User: A histidine on a target helix is surrounded by side chains from both helices of a 63-residue minibinder and the loop between them. The target is a MarR family winged helix-turn-helix transcriptional regulator from Actinomycetes.

Target: MTSTPMSSLLSPLLRSIGAMDQDILDLYKERGLWPFRSSWTPVLLTLADQPATITALADAHGVGHASMSQRIAAMAKENLVDYARGADARSRVISLTDAGREAMSVARAEWDATEAAISRLDAETGGLLIEAGRRLHAALDERAFGDRIRDELPEVRRSHL

Starting binder: MSDEEMLAYLKERFEGVLDGLVEFLKEYANGDEDFTPEEVEKILQEFVEMFEEVEREYEAYFS

Computed backbone of the complex, before any changes:
């Protein structure tokens, strides 16, 4: 055995984020909120303003259409939203049910508690996590990670074939 | 989480992705929105990636 397994510089961060996600799921389960997800809260809040198509929701929340379709289907299965027709009768819109409106106060409280816990944890660990995330997001918006990887790759030449 | 709870969770994850796919296919088939062929391909590929993620979680936990 001549080496240890290679691991990414990002492995401690990814493991930590995964553990935090698992704790959130476990807490939702303990509080009888299963299968509710924290990612559903912003969608409920958007729909409280007006019904919207899946395309509009996906765009507003910065996620792919398939991801939003899956969330909406899951929320509909829990009777939080319905599929309906828009004013033009051709478009299919998502709207809140009465149960969805009732769920918003509980969902908001759990969202706020999670965000407060993240903020306190960040302060405890040096105030670097939230700021690093913001800076990383901005840097990737300016220049995609794939281009940064390409800069580190050796040039491949086919002349010796 | 117990092995039984993890399996139930992953089954629900898989079924959730499938439900989303079924609703997209209904949306497309009914003409509820005008999707270009490129948009349909992109959306279907997104679903494939979501199914593959569930498979990877299963393999990571039960392997």

How do they meet?

Advisor: Every complex here is modelled, so structures and outcomes alike are predictions, not measurements. That histidine, H65, touches binder E27, F35, I43 and E46. Binder F47 and M50 rest against target A66, while binder E23 and D32 reach target R92.

User: Substitutions are always in the binder, and their contact partners in the target. Take F47→M and M50→Q. Both originals touch A66, and M50 also meets S67 and Q70.

Advisor: Predicted affinity falls sharply, and no reliable pose emerges. Losing hydrophobic cover over A66 may be why.

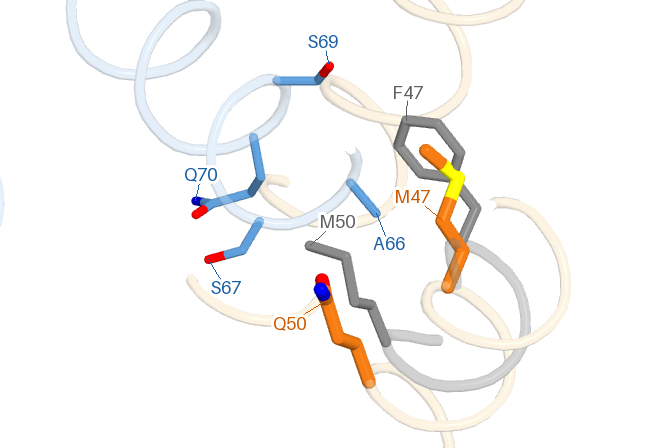
F47→M and M50→Q near target A66, S67 and Q70, with old side chains gray, new ones orange and target residues blue. Dashes in these pictures mark polar contacts in a single prediction; some don't hold up in repeat predictions, and the text doesn't count them.

User: What about V17→T and D32→Y? V17 grazes Q70; D32 salt-bridges R85 and lies against R92.

Advisor: The modelled interface improves, making this mutant the incumbent, the design that further substitutions build on. T17 still grazes Q70, and Y32 keeps R92 without the salt bridge. An aromatic ring plausibly suits arginine's flat face, though neither substitution is isolated.

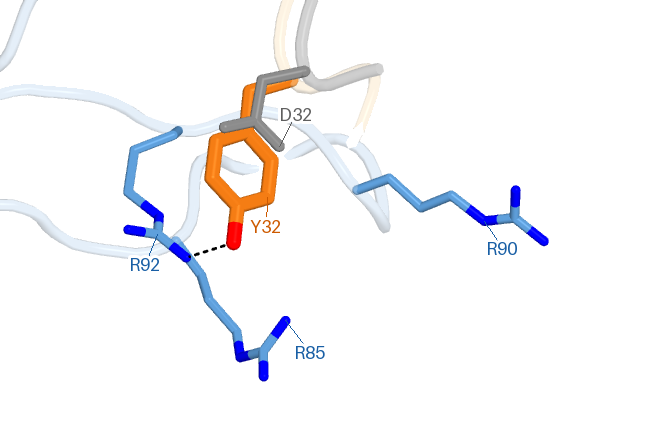
D32→Y near target R85, R90 and R92.

User: And M1→E, D19→E, I43→V and E46→K? M1 brushes Q22, D19 brushes A73 and K77, and I43 contacts H65. E46 touches G64 and hydrogen-bonds to the H65 and A66 backbone.

Advisor: Binding is far less likely, by the model, with no dependable placement. Lysine cannot accept those hydrogen bonds, which may contribute.

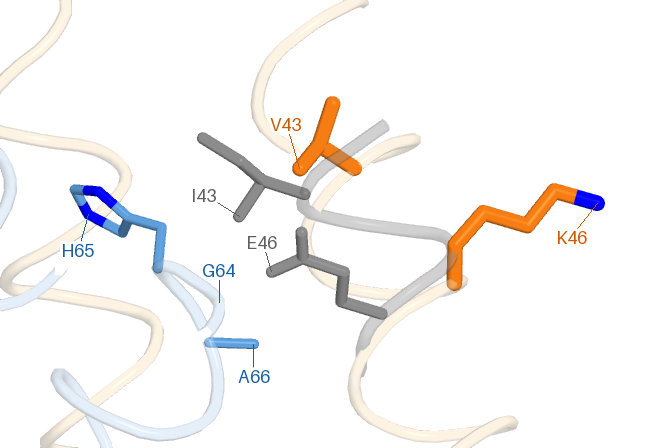
E46→K and I43→V, overlaid on the earlier pose, near target G64, H65 and A66.

User: G20→L and F24→L? G20 lightly touches S69, Q70 and A73; F24 grazes H65.

Advisor: The modelled interface deteriorates badly, leaving the pose uncertain. Leucine may crowd a gap where glycine fits.

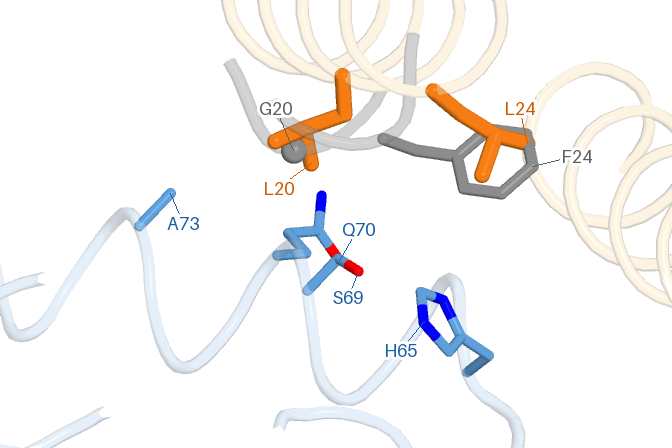
G20→L and F24→L near target H65, S69, Q70 and A73.

User: D19→A and F35→W? D19 skims A73 and K77, and F35 leans on H65.

Advisor: Predicted affinity is essentially unchanged, so the incumbent stays. A19 skims A73, W35 keeps H65, and binder E15 gains a salt bridge to K77. Either ring seems adequate against the histidine.

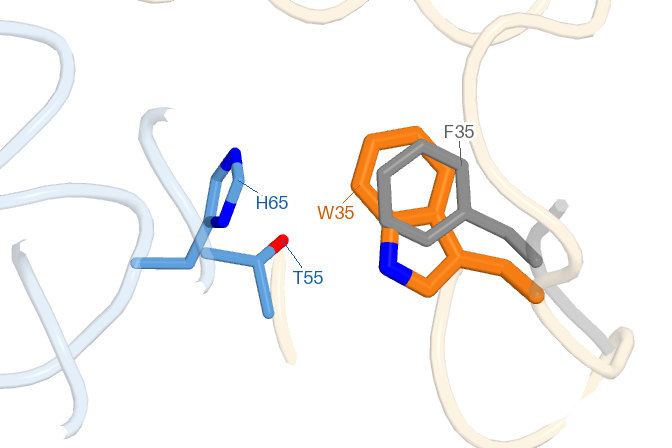
F35→W near target T55 and H65.

User: Consider E12→D, E27→D, Y32→M and E46→S. E12 brushes W34 and P35, E27 hydrogen-bonds to H65, Y32 meets R92, and E46 holds G64 through A66.

Advisor: Predicted affinity falls steeply. D12 salt-bridges R85, but D27 only grazes A66, S46 grazes Q70, and M32 has no stable partner. The binder apparently slips after losing several anchors.

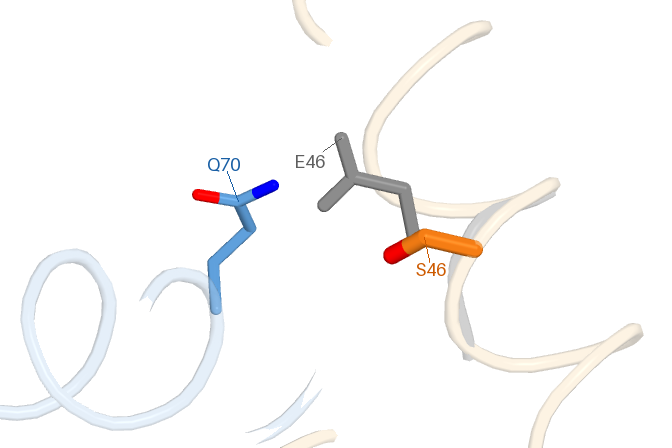
E46→S near target Q70, with the old binder overlaid on the new pose.

User: F24→P and E33→R? F24 grazes H65, and E33 hydrogen-bonds to T53 and T55.

Advisor: By the model, this mutant is much less likely to bind and has no convincing pose. Proline may disrupt the first helix, and arginine is probably a poor substitute for a hydrogen-bond acceptor.

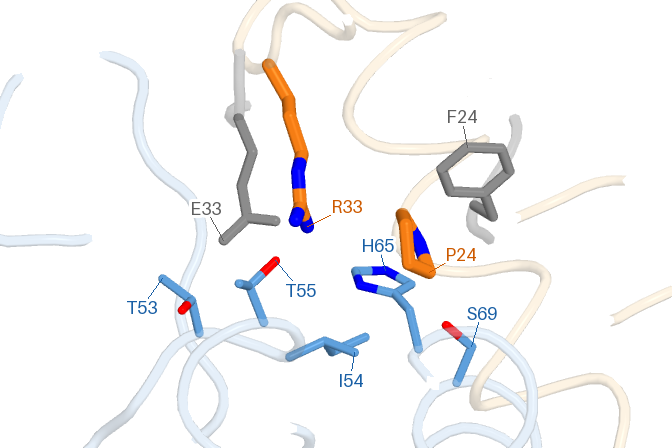
E33→R and F24→P, overlaid on the earlier pose, near target T53, T55 and H65.

User: E27→Q and Y32→D, where the originals contact H65 and R92 respectively?

Advisor: The modelled interface deteriorates. Q27 only brushes H65 and R92, while D32 regains R85. That salt bridge seemingly cannot repay the lost hydrogen bond and ring packing.

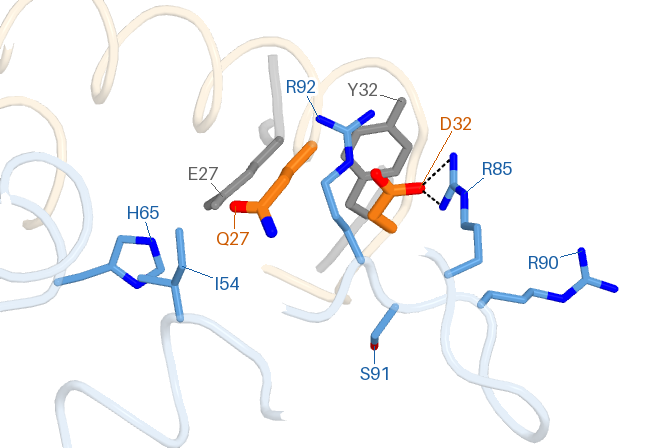
Y32→D and E27→Q near target H65, R85 and R92.

User: Y9→F and Y32→W? Y9 skims R37; Y32 rests on R92.

Advisor: Predicted affinity holds about level, and neither is kept. F9 still skims R37, and W32 covers S91 and R92, suggesting that a larger ring adds little.

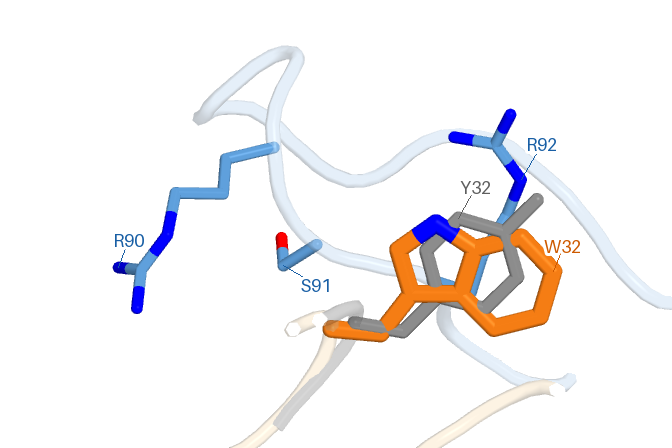
Y32→W near target S91 and R92.

User: How about Y32→H, E33→Q, I43→L and E46→W? Y32 contacts R92, E33 bonds to T53 and T55, I43 meets H65, and E46 holds G64 through A66.

Advisor: Predicted affinity falls a long way, with no trustworthy pose. Removing two hydrogen-bonding carboxylates is a plausible cause, but the four effects cannot be separated.

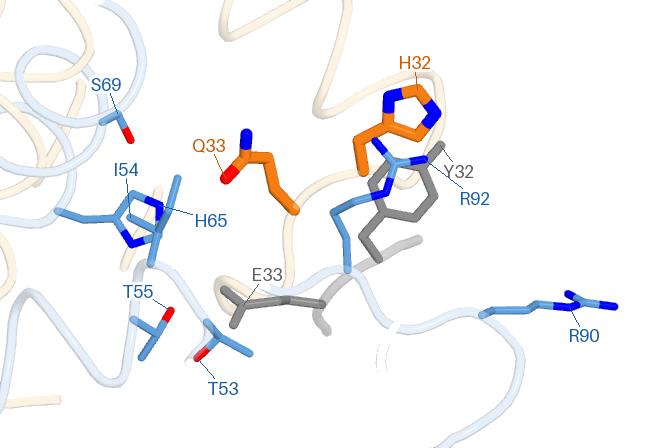
E33→Q and Y32→H, overlaid on the earlier pose, near target T53, T55 and R92.

User: F24→Q and E46→L? F24 brushes H65, and E46 bonds to the H65 and A66 backbone.

Advisor: The modelled interface deteriorates severely, and placement becomes unreliable. Leucine's side chain cannot make those bonds, and glutamine may weaken the binder's own packing.

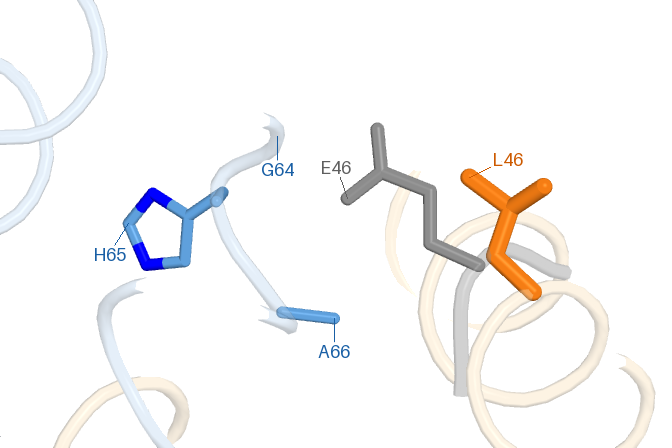
E46→L, overlaid on the earlier pose, near target G64, H65 and A66.

User: E12→A and G16→Y? E12 grazes W34 and P35, and G16 grazes Q70.

Advisor: Predicted affinity rises, and this mutant becomes the incumbent. Y16 nestles against W40, Q70, A74 and K77 and hydrogen-bonds to E78, while A12 has no lasting contact. Binder E5 gains a salt bridge to K29, and E46 loses G64. Tyrosine probably fills unused space, though alanine may also help.

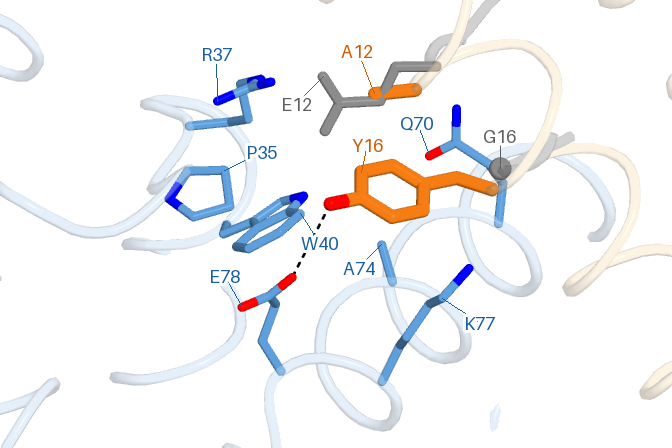
G16→Y and E12→A near target P35, W40, Q70, A74, K77 and E78.

User: M1→P and R13→K? M1 lightly touches Q22, L25 and K29; R13 skims Q70.

Advisor: The model finds binding about as likely, so the incumbent stands. P1 skims K29, K13 skims Q70, and binder Y9 picks up W34. Such glancing contacts seem to matter little.

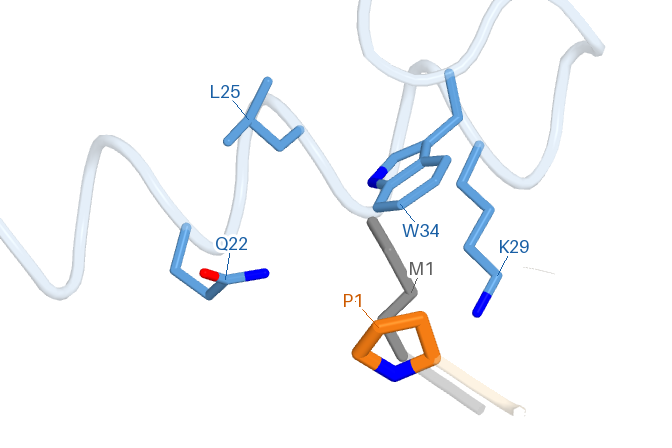
M1→P near target Q22, L25 and K29.

User: K26→E and E27→W? K26 has no regular partner, and E27 hydrogen-bonds to H65.

Advisor: Predicted affinity falls. Yet W27 lies against Y83, R92, V93 and I94, and binder E33 gains a hydrogen bond to T53. The contacts don't readily explain this result.

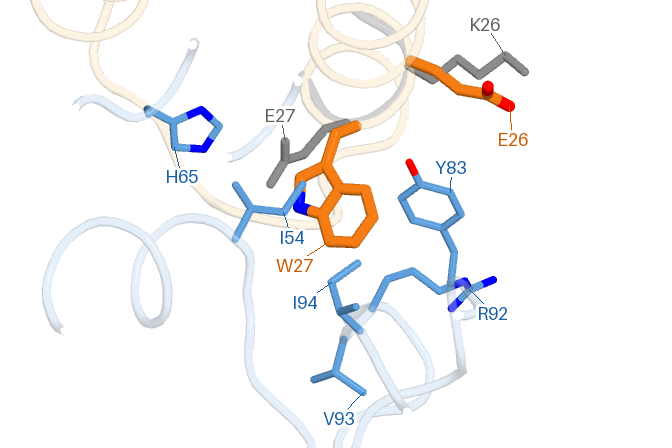
E27→W and K26→E near target H65, Y83, R92 and I94.

User: T17→A and E23→R? T17 brushes Q70; E23 touches Y83 and salt-bridges R92.

Advisor: This mutant is far less likely to bind, by the model, and lacks a credible pose. Repulsion between the new arginine and target R92 is a likely contributor.

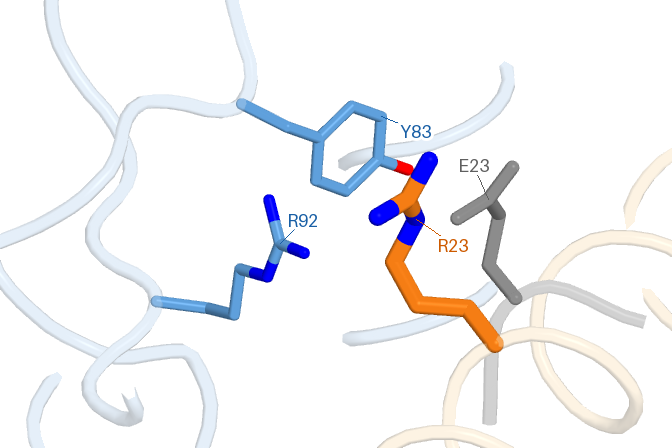
E23→R near target Y83 and R92.

User: F47→A and M50→Q, where the originals together cover A66, S67 and Q70?

Advisor: The modelled interface deteriorates greatly. A47 has no steady partner, Q50 hydrogen-bonds to S67, and the binder shifts, gaining some packing but losing salt bridges to K29 and K77. The hydrophobic pair appears to hold it in position.

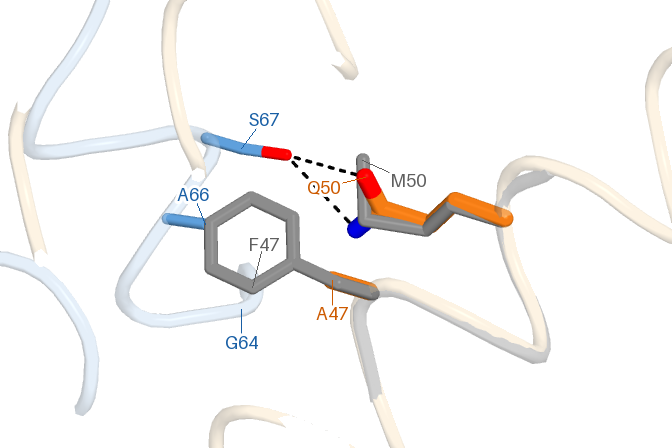
M50→Q and F47→A near target A66 and S67, with the old binder overlaid on the new pose.

User: R13→K, E27→D, I43→M and E46→D? R13 grazes Q70, the other three contact H65, and E46 also holds A66.

Advisor: Predicted affinity falls drastically, and the pose is unresolved. Aspartate keeps the charge but is shorter, so reach may matter around target H65.

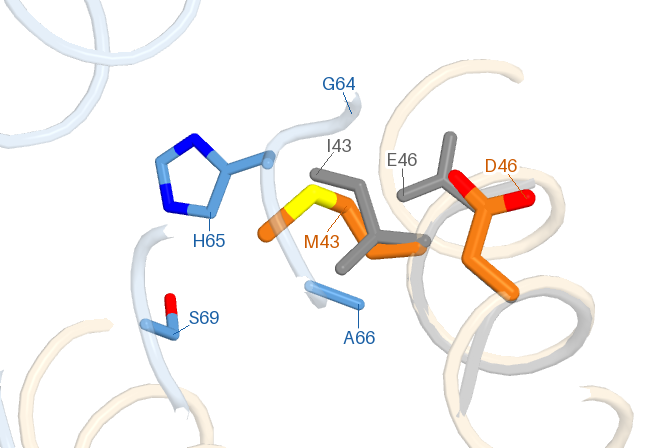
E46→D and I43→M, overlaid on the earlier pose, near target G64, H65 and A66.

User: M1→H, R13→K, E23→L and E27→W? M1 skims Q22, L25 and K29, R13 skims Q70, E23 meets Y83 and R92, and E27 bonds to H65.

Advisor: The modelled interface improves, and all four join the incumbent. L23 fits among I54, S69, I72, A73 and Y83, while W27 covers I54, Y83 and R92. H1 grazes K29, K13 meets F36, and binder Y32 gains a backbone hydrogen bond with R92. Since W27 fares worse alongside E23 and E26, it may need leucine to complete a hydrophobic patch, or K26→E may explain that earlier loss.

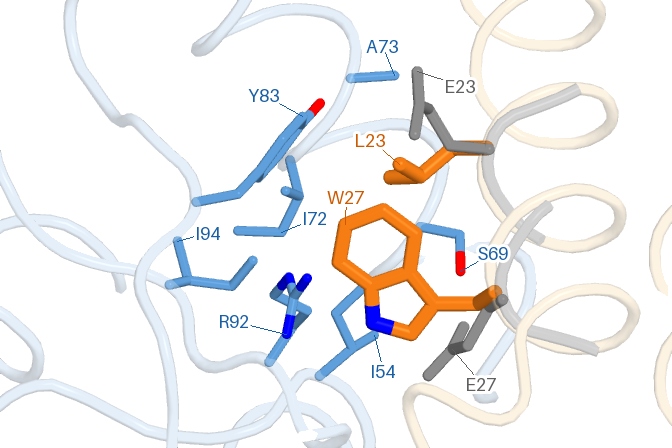
E23→L and E27→W near target I54, I72, Y83 and R92.

User: Y16→G and Y32→D? Y16 now touches F36, W40, Q70 and A74; Y32 lies against R92 and bonds to its backbone.

Advisor: Predicted affinity falls. D32 keeps both R92 contacts, but G16 merely grazes Q70, and binder Y9 and A12 lose F36. The vacated tyrosine space is the likelier cause.

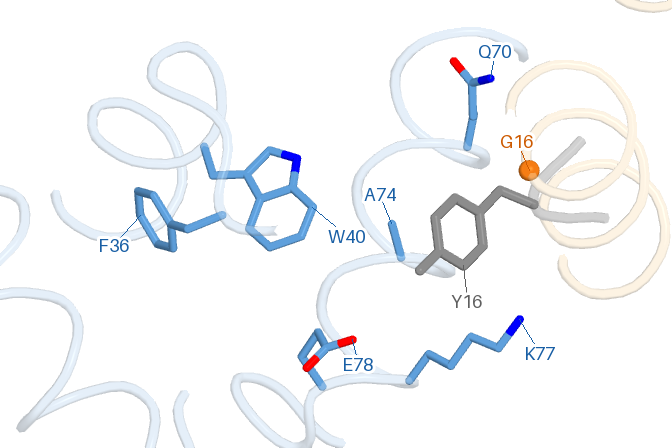
Y16→G near target F36, W40, Q70 and A74.

User: Which design is best overall?

Advisor: The incumbent carrying M1→H, E12→A, R13→K, G16→Y, V17→T, E23→L, E27→W and D32→Y. Its interface is confidently modelled, and its predicted affinity is far above the starting binder's.

Final binder: HSDEEMLAYLKAKFEYTLDGLVLFLKWYANGYEDFTPEEVEKILQEFVEMFEEVEREYEAYFS

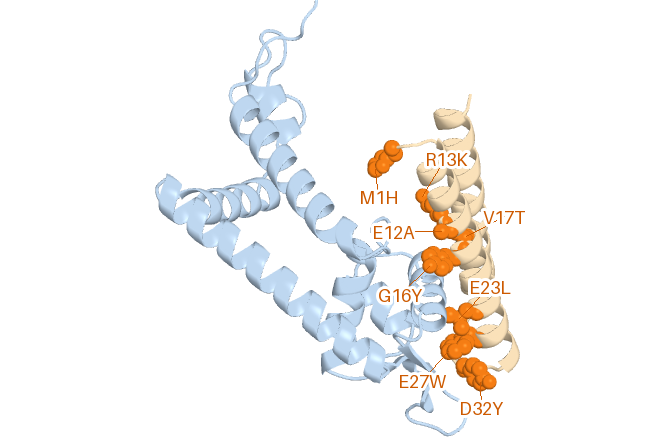
The final complex, with the target pale blue, the binder pale orange and side chains that differ from the start as orange spheres.

User: What does this target want from a binder?

Advisor: The predictions favor broad packing by the binder's first helix: tyrosine at 16 against target F36 and W40, and leucine at 23 with tryptophan at 27 over target I54 and Y83. In the loop, they favor aromatics at 32 and 35, facing target R92 and H65, and glutamate at 33 to bond with target T55. On the second helix, they favor glutamate at 46 for the target's H65 and A66 backbone, flanked by the binder's hydrophobic I43, F47 and M50.

They disfavor positive charge at binder 23, 33 or 46, a shorter or nonpolar side chain at 46, bulk at 20, replacing F24, and weakening the hydrophobic pair at 47 and 50. Every mutant combines substitutions, so each single-position preference remains an inference.